Side-chain swaps in a nanobody against a Tomitella thiamine-binding protein

The target is a thiamine-binding protein from Tomitella, or possibly one domain of it. The site comprises two helical stretches, the adjoining loops and a little of one strand.

Target sequence: MLFAFSVAPTVSAAEDGSVSEAVAAAIQVVRASGIPHRTDSMFTTLEGEWDECMAVVKRACEVVGEHSPRVSLVLKADLRPGRTGELDGKVERVERLLG

Starting nanobody (VHH): QVQLVESGGGLVQAGGSLRLSCAASGFTFDDYAMAWFRRAPGKEREFVAAIRPVNDITFYTDSVKGRFTISRDHAKNTVSLQMNSLRPEDTAVYYCAARELTVTGFTEEAFAYWGQGTRVTVSA

The two are predicted to dock like this:
Amino acid sequence: MLFAFSVAPTVSAAEDGSVSEAVAAAIQVVRASGIPHRTDSMFTTLEGEWDECMAVVKRACEVVGEHSPRVSLVLKADLRPGRTGELDGKVERVERLLG
Amino acid sequence: QVQLVESGGGLVQAGGSLRLSCAASGFTFDDYAMAWFRRAPGKEREFVAAIRPVNDITFYTDSVKGRFTISRDHAKNTVSLQMNSLRPEDTAVYYCAARELTVTGFTEEAFAYWGQGTRVTVSA
């Protein structure tokens, strides 16, 4: 299963530095989890089972909430049980079709 | 050499409590998720509880939620299972298991290392 998510503080009196601290804390939660992941400019994508991936997403939201009273979460999931190696597989398949 | 050694099993009356312990050695404790599985007589081994090392995030099978608590002691490389409000249905051999963090899921196949088990018997 793939879980692509983005977590940010929403409508905060925070300065850019405070936003950067909140985002860095969420990224560290993902890194420390040991779950296979990819981070791009907009999203972090986890590959794993529902309970463990969603627990990490929840923790990431909680740590951002320590920096802001309001937290924005955008999450997209691809729920294909029994599949692994999908972090790169979708991109590779599209690239093959585009030739 | 990886070793997982369970202790704390025994006979207890329904409604009672037991605390299981698992001493782990031979691997970096913080690189592994730890879990308890159980095998009831005549049944397949089933997942009970797990704990991930960072932030001590815990997971439980539904039948034990609110009754069992998994915890770990990083300094002693041990994982524990506090079992409260025990029922006859909890009678089983309990196994400690270790899984790499890069693997997810609570199937037996996900876990690389296993203890020999400790017997828990809950009498009516």
């Amino acid at each position: 299963m793939l879980f692509a998510f983005s977590v940010a503080p929403t409508v905060s009196a925070a300065e850019d530095g405070s936003v950067s601290e909140a985002v860095a804390a969420a990224i560290q939660v993902v890194r420390a989890s040991g779950i296979p992941h990819r981070t791009d400019s907009m999203f972090t994508t986890l590959e794993g089972e529902w309970d463990e991936c969603m627990a990490v997403v929840k923790r990431a939201c909680e740590v951002v909430g320590e920096h802001s009273p309001r937290v924005s979460l955008v999450l997209k999931a691809d729920l294909r049980p029994g599949r692994t190696g999908e972090l790169d597989g979708k991109v590779e398949r599209v690239e093959r079709l585009l030739g | 050499q990886v070793q997982l050694v369970e202790s704390g099993g025994g006979l207890v009356q329904a409604g009672g409590s037991l605390r299981l312990s698992c001493a782990a050695s031979g691997f970096t404790f913080d690189d592994y998720a730890m879990a308890w599985f159980r095998r009831a007589p005549g049944k397949e081994r089933e997942f009970v509880a797990a704990i991930r090392p960072v932030n001590d995030i815990t997971f439980y099978t539904d039948s034990v939620k609110g009754r069992f608590t998994i915890s770990r002691d990083h300094a002693k490389n041990t994982v524990s299972l506090q079992m409260n409000s025990l029922r006859p249905e909890d009678t089983a051999v309990y196994y400690c298991a270790a899984r790499e963090l890069t693997v997810t899921g609570f199937t037996e196949e996900a876990f690389a290392y296993w203890g020999q088990g400790t017997r828990v018997t809950v009498s009516a």

All structures here are computed, and every statement about binding rests on calculation rather than experiment. Residues are numbered sequentially along each chain, not by an antibody scheme.

The target presents an acidic patch (Glu49, Asp51, Glu52) beside an uncharged stretch that includes Val29 and Ala32 through Pro36. The starting nanobody meets the site with its CDR2 and CDR3 loops. Each variant is made from, and compared with, the best design so far, called the reference.

1. V54K, in CDR2, is predicted to bind worse than the starting design. Val54 rests against target Ala32, whereas the lysine variant cannot be placed with confidence. A long, charged side chain probably suits this small nonpolar contact poorly, and valine stays.

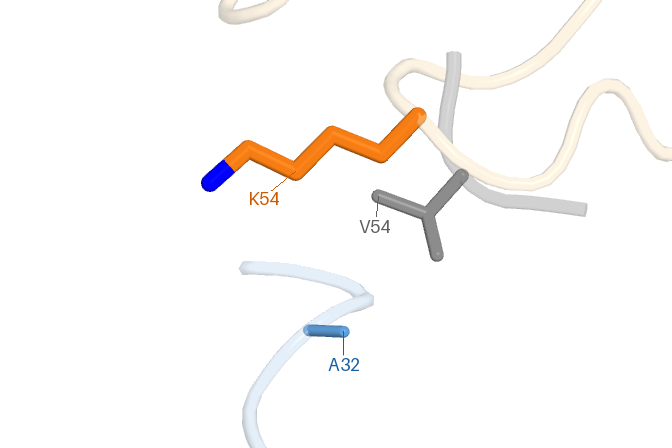
V54K overlaid on the earlier pose near target Ala32, with the old side chain gray, the new one orange and target residues blue. Dashes in these pictures mark polar contacts in a single prediction; the text goes by what most predictions agree on, which may be fewer bonds.

2. N55Q, also in CDR2, scores above the reference and is carried forward. Asn55 lies against target Arg59, while the longer Gln55 only grazes target Val29 and Arg59. These light contacts do not explain the gain.

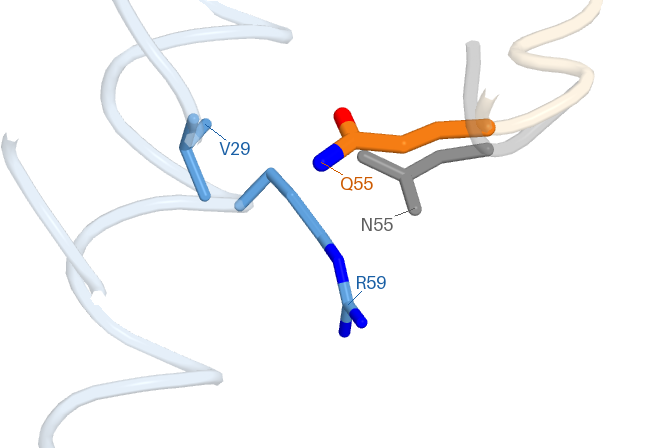
N55Q with target Val29 and Arg59.

3. R99K, in CDR3, is expected to give a far weaker binder. Arg99 forms a salt bridge with target Glu52, and no reliable pose emerges with lysine. Since the charge is preserved, arginine's reach or its broader hydrogen-bonding group probably matters. Arg99 is retained.

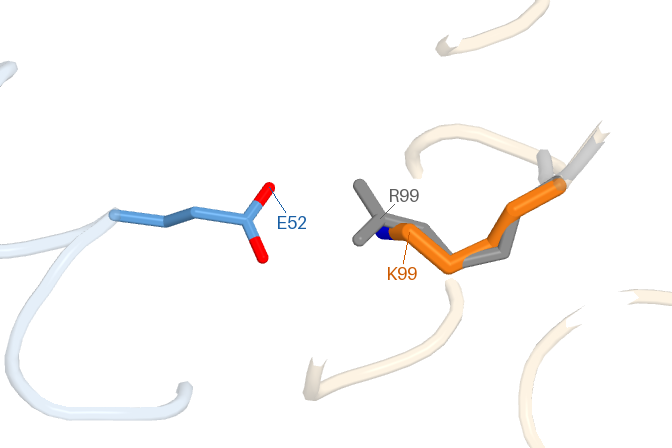
R99K overlaid on the earlier pose beside target Glu52.

4. A110R, in CDR3, is predicted to improve binding and enters the reference. Ala110 has no consistent contact with the target, but Arg110 reaches target Glu49 and forms a salt bridge. The gain plausibly comes from pairing more of the acidic patch with positive charge.

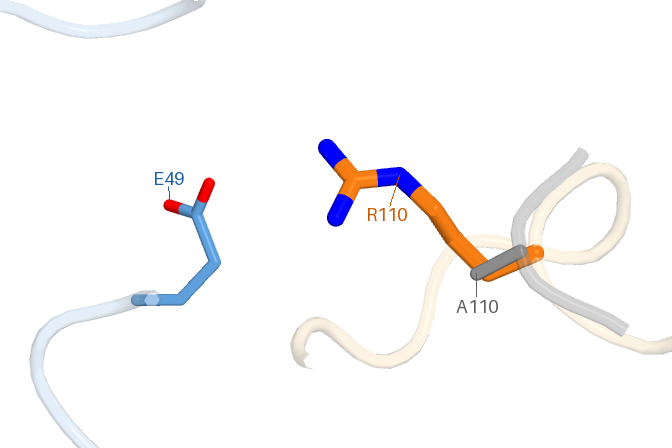
A110R with target Glu49.

5. R110N comes out far behind in the prediction. Short, neutral asparagine cannot reproduce the salt bridge to target Glu49, and the variant's placement is uncertain. This supports a role for the charge and length of Arg110, which stays.

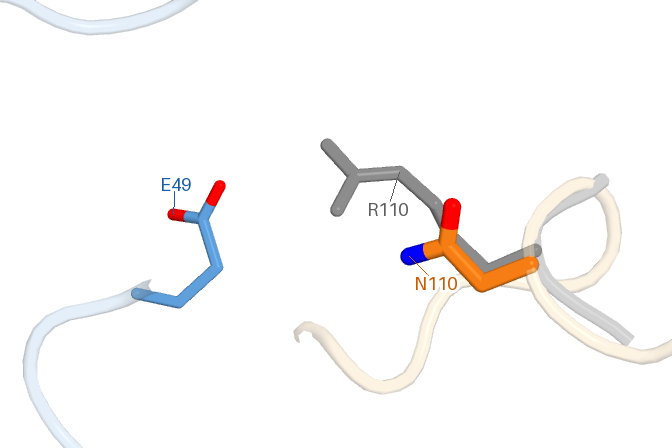
R110N with target Glu49.

6. F106W with R110G, both in CDR3, scores far below the reference and is dropped. Beforehand, Phe106 sits against target Glu52 and Arg110 pairs with target Glu49; afterward, there is no dependable model of the complex. Losing the salt bridge is a likely contributor, but the effect of the bulkier tryptophan cannot be separated from it.

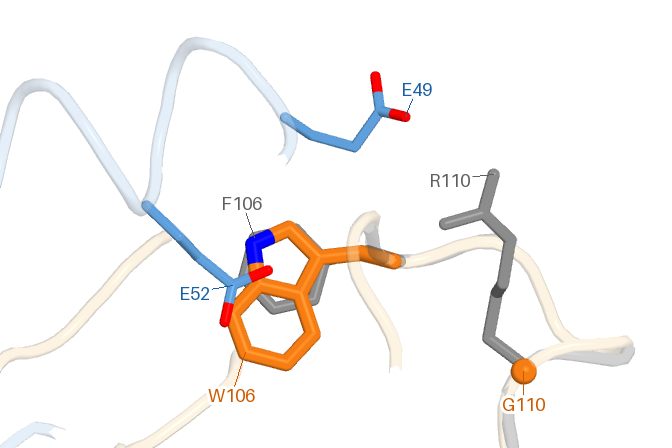
F106W and R110G overlaid on the earlier pose, with target Glu49 and Glu52.

7. L101F with R110L, again in CDR3, is predicted to bind far worse, and neither swap is kept. In the reference, Leu101 contacts target Gly34 and Arg110 bridges to target Glu49. The variant has no trustworthy pose. Leucine cannot supply arginine's charge, which may account for the decline, so phenylalanine at 101 cannot be judged alone.

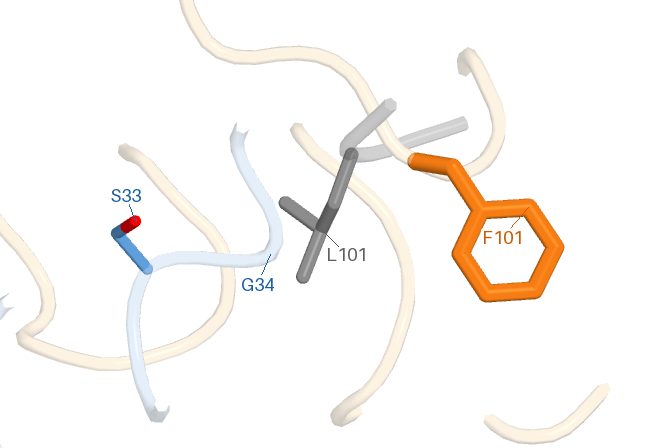
L101F overlaid on the earlier pose near target Ser33 and Gly34.

8. R52F, in CDR2, is predicted to impair binding greatly. Arg52 hydrogen-bonds to the backbone of target Ser33, lies against Ile35 and Glu52, and forms a salt bridge with the latter. Phenylalanine can make neither polar interaction, which may be why the variant is not confidently placed. The reference is unchanged.

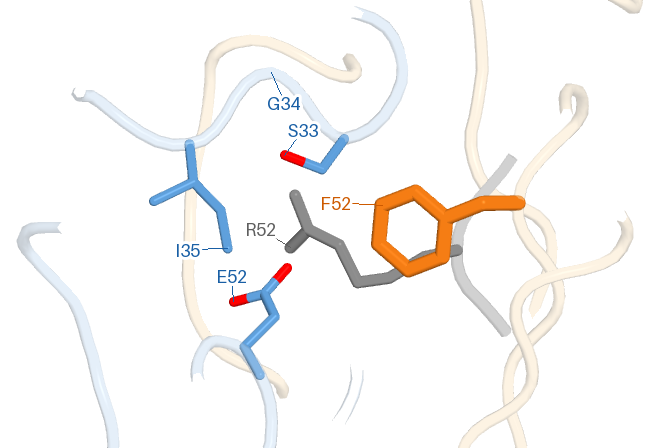
R52F with target Ser33, Gly34, Ile35 and Glu52.

9. L101M with T102S, in CDR3, comes out ahead in the prediction and becomes the reference. Met101 rests on target Gly34 as leucine does, and Ser102, like threonine, just brushes target Gly34 and Pro36. The visible change is in CDR2, where Gln55 gains a hydrogen bond to the backbone of target Val29 and contact with Ala32. The pair may let the nanobody settle differently, though neither swap can be credited alone.

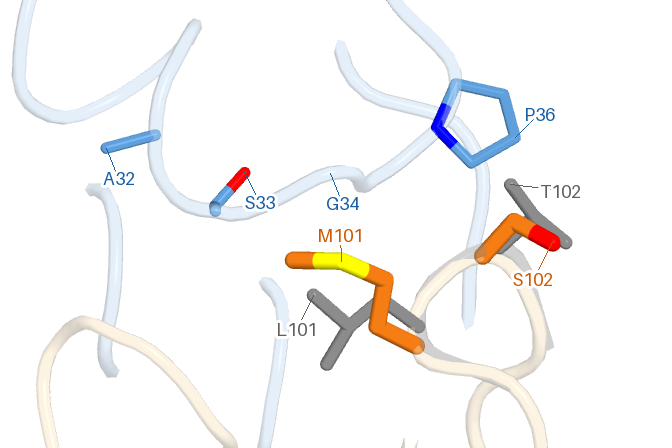
L101M and T102S with target Ala32, Ser33, Gly34 and Pro36.

10. F106Y scores below the reference and is set aside. Both rings lie against target Glu52, so the contacts do not explain the decline. One possibility is that the added hydroxyl gives up water without finding a partner.

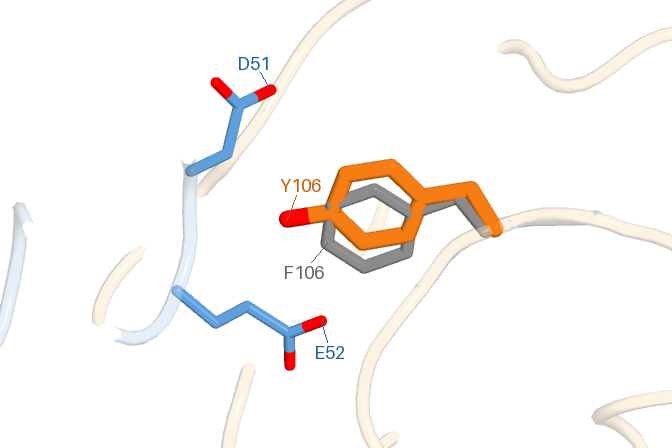
F106Y with target Asp51 and Glu52.

11. The F106R variant is expected to be a weaker binder, so Phe106 stays. Arg106 forms a salt bridge with target Asp51 in place of the ring's packing against Glu52. The new charge pair apparently does not repay the loss of the nonpolar ring, even on an acidic surface.

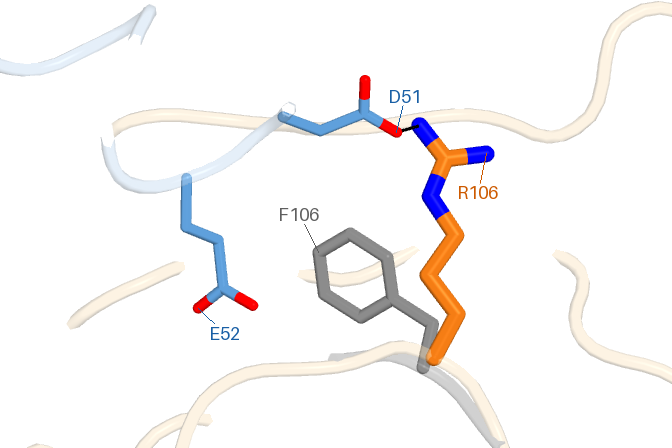
F106R with target Asp51 and Glu52.

12. R52S comes out far behind in the prediction and is not kept. Whereas Arg52 engages target Ser33, Ile35 and Glu52, Ser52 makes no lasting contact. Serine is polar but seems too short to span this part of the site, and it has no charge to offer the glutamate.

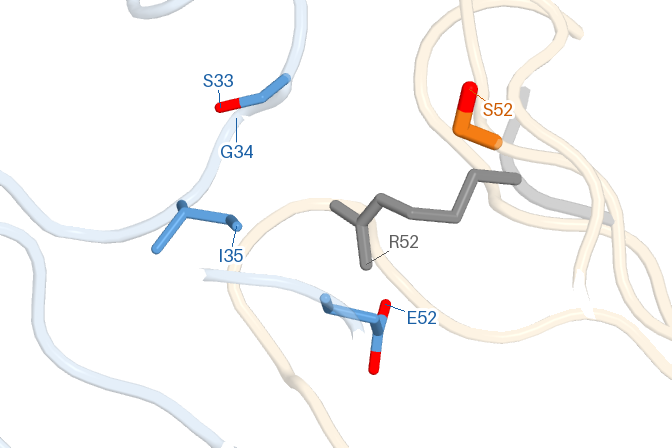
R52S with target Ser33, Gly34, Ile35 and Glu52.

13. Q55N, which restores the starting residue, is predicted to bind far worse. Gln55 now hydrogen-bonds to the backbone of target Val29 and touches Ala32, and with asparagine the pose becomes uncertain. An amide one methylene shorter probably cannot reach as well. That could explain why the gap is wider than in variant 2, where glutamine lacks this bond. Gln55 is retained.

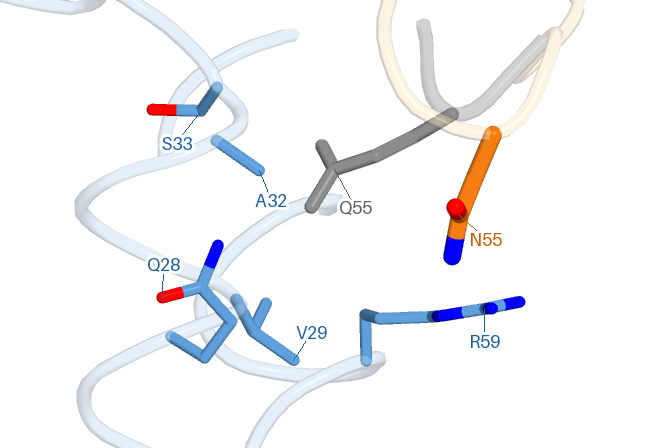
Q55N overlaid on the earlier pose, with target Gln28, Val29, Ala32, Ser33 and Arg59.

14. R52F in CDR2 with T104S in CDR3 scores far below the reference and is dropped. Phe52 contacts target Ser33, Glu52 and Val56, and binder Ile57 also meets Val56, but arginine's hydrogen bond and salt bridge are gone. Ser104 keeps threonine's contacts with target Gly48 and Glu49, including the hydrogen bond to the Glu49 backbone, while losing Ile35 and Glu52. Variant 8 suggests that R52F alone could cause a decline this large.

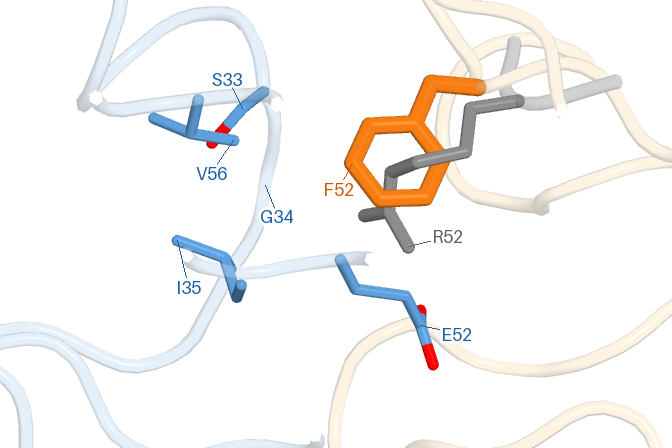
R52F with target Ser33, Gly34, Ile35, Glu52 and Val56.

15. M101L with T104S is predicted to impair binding, leaving the reference as it is. Leu101 keeps the contact with target Gly34, while Ser104 again loses target Ile35 and Glu52, presumably for want of threonine's methyl group. Binder Gln55 trades its hydrogen bond to target Val29 for simple packing, and binder Ser102 settles against target Pro36. Either swap could be responsible.

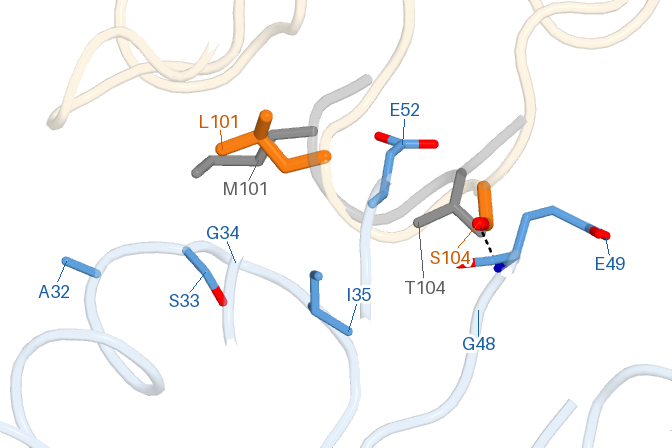
T104S and M101L with target Ala32 through Ile35, Gly48, Glu49 and Glu52.

16. R52P with T104R is expected to give a far weaker binder and is not adopted. Both original residues contact target Ile35 and Glu52 and hydrogen-bond to the target backbone; the variant cannot be positioned reliably. Proline lacks arginine's polar group, and arginine may be too large for threonine's place, but their effects are not separated.

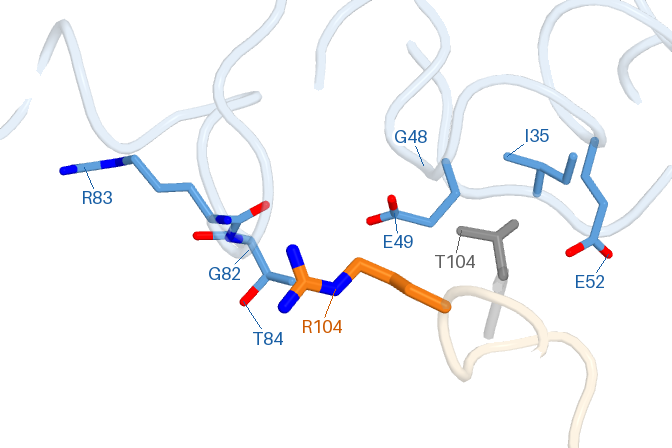
T104R overlaid on the earlier pose, with target residues including Ile35, Gly48, Glu49 and Glu52.

The best design overall is variant 9, which carries N55Q, L101M, T102S and A110R. It is predicted to bind far better than the start, and its interface is modelled with moderate confidence.

Final nanobody: QVQLVESGGGLVQAGGSLRLSCAASGFTFDDYAMAWFRRAPGKEREFVAAIRPVQDITFYTDSVKGRFTISRDHAKNTVSLQMNSLRPEDTAVYYCAAREMSVTGFTEERFAYWGQGTRVTVSA

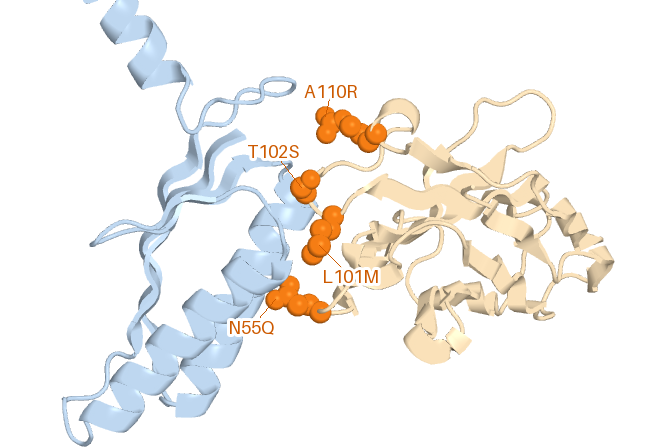
The final complex, with the target pale blue, the binder pale orange and side chains that differ from the start as orange spheres.

The predictions favor a binder that surrounds target Glu52, with salt bridges from Arg52 and Arg99, a backbone hydrogen bond from Gly105, and packing from Phe59, Thr104 and Phe106. Of these, Phe59 and Gly105 are never varied. Arginine at binder position 110 extends the charge pairing to target Glu49. Along the uncharged stretch, the predictions favor valine at binder position 54 and glutamine at 55, long enough to reach the backbone of target Val29. Met101 and Ser102 are supported as a pair, and Thr104 by its contacts and by combined swaps only.

The changes to avoid are replacing the arginines at 52, 99 or 110 (even with lysine at 99), shortening Gln55, and exchanging Phe106 for tyrosine or arginine. Positive charge is favored only in particular places: it is predicted to improve binding at 110 and to impair it at 54 and 106.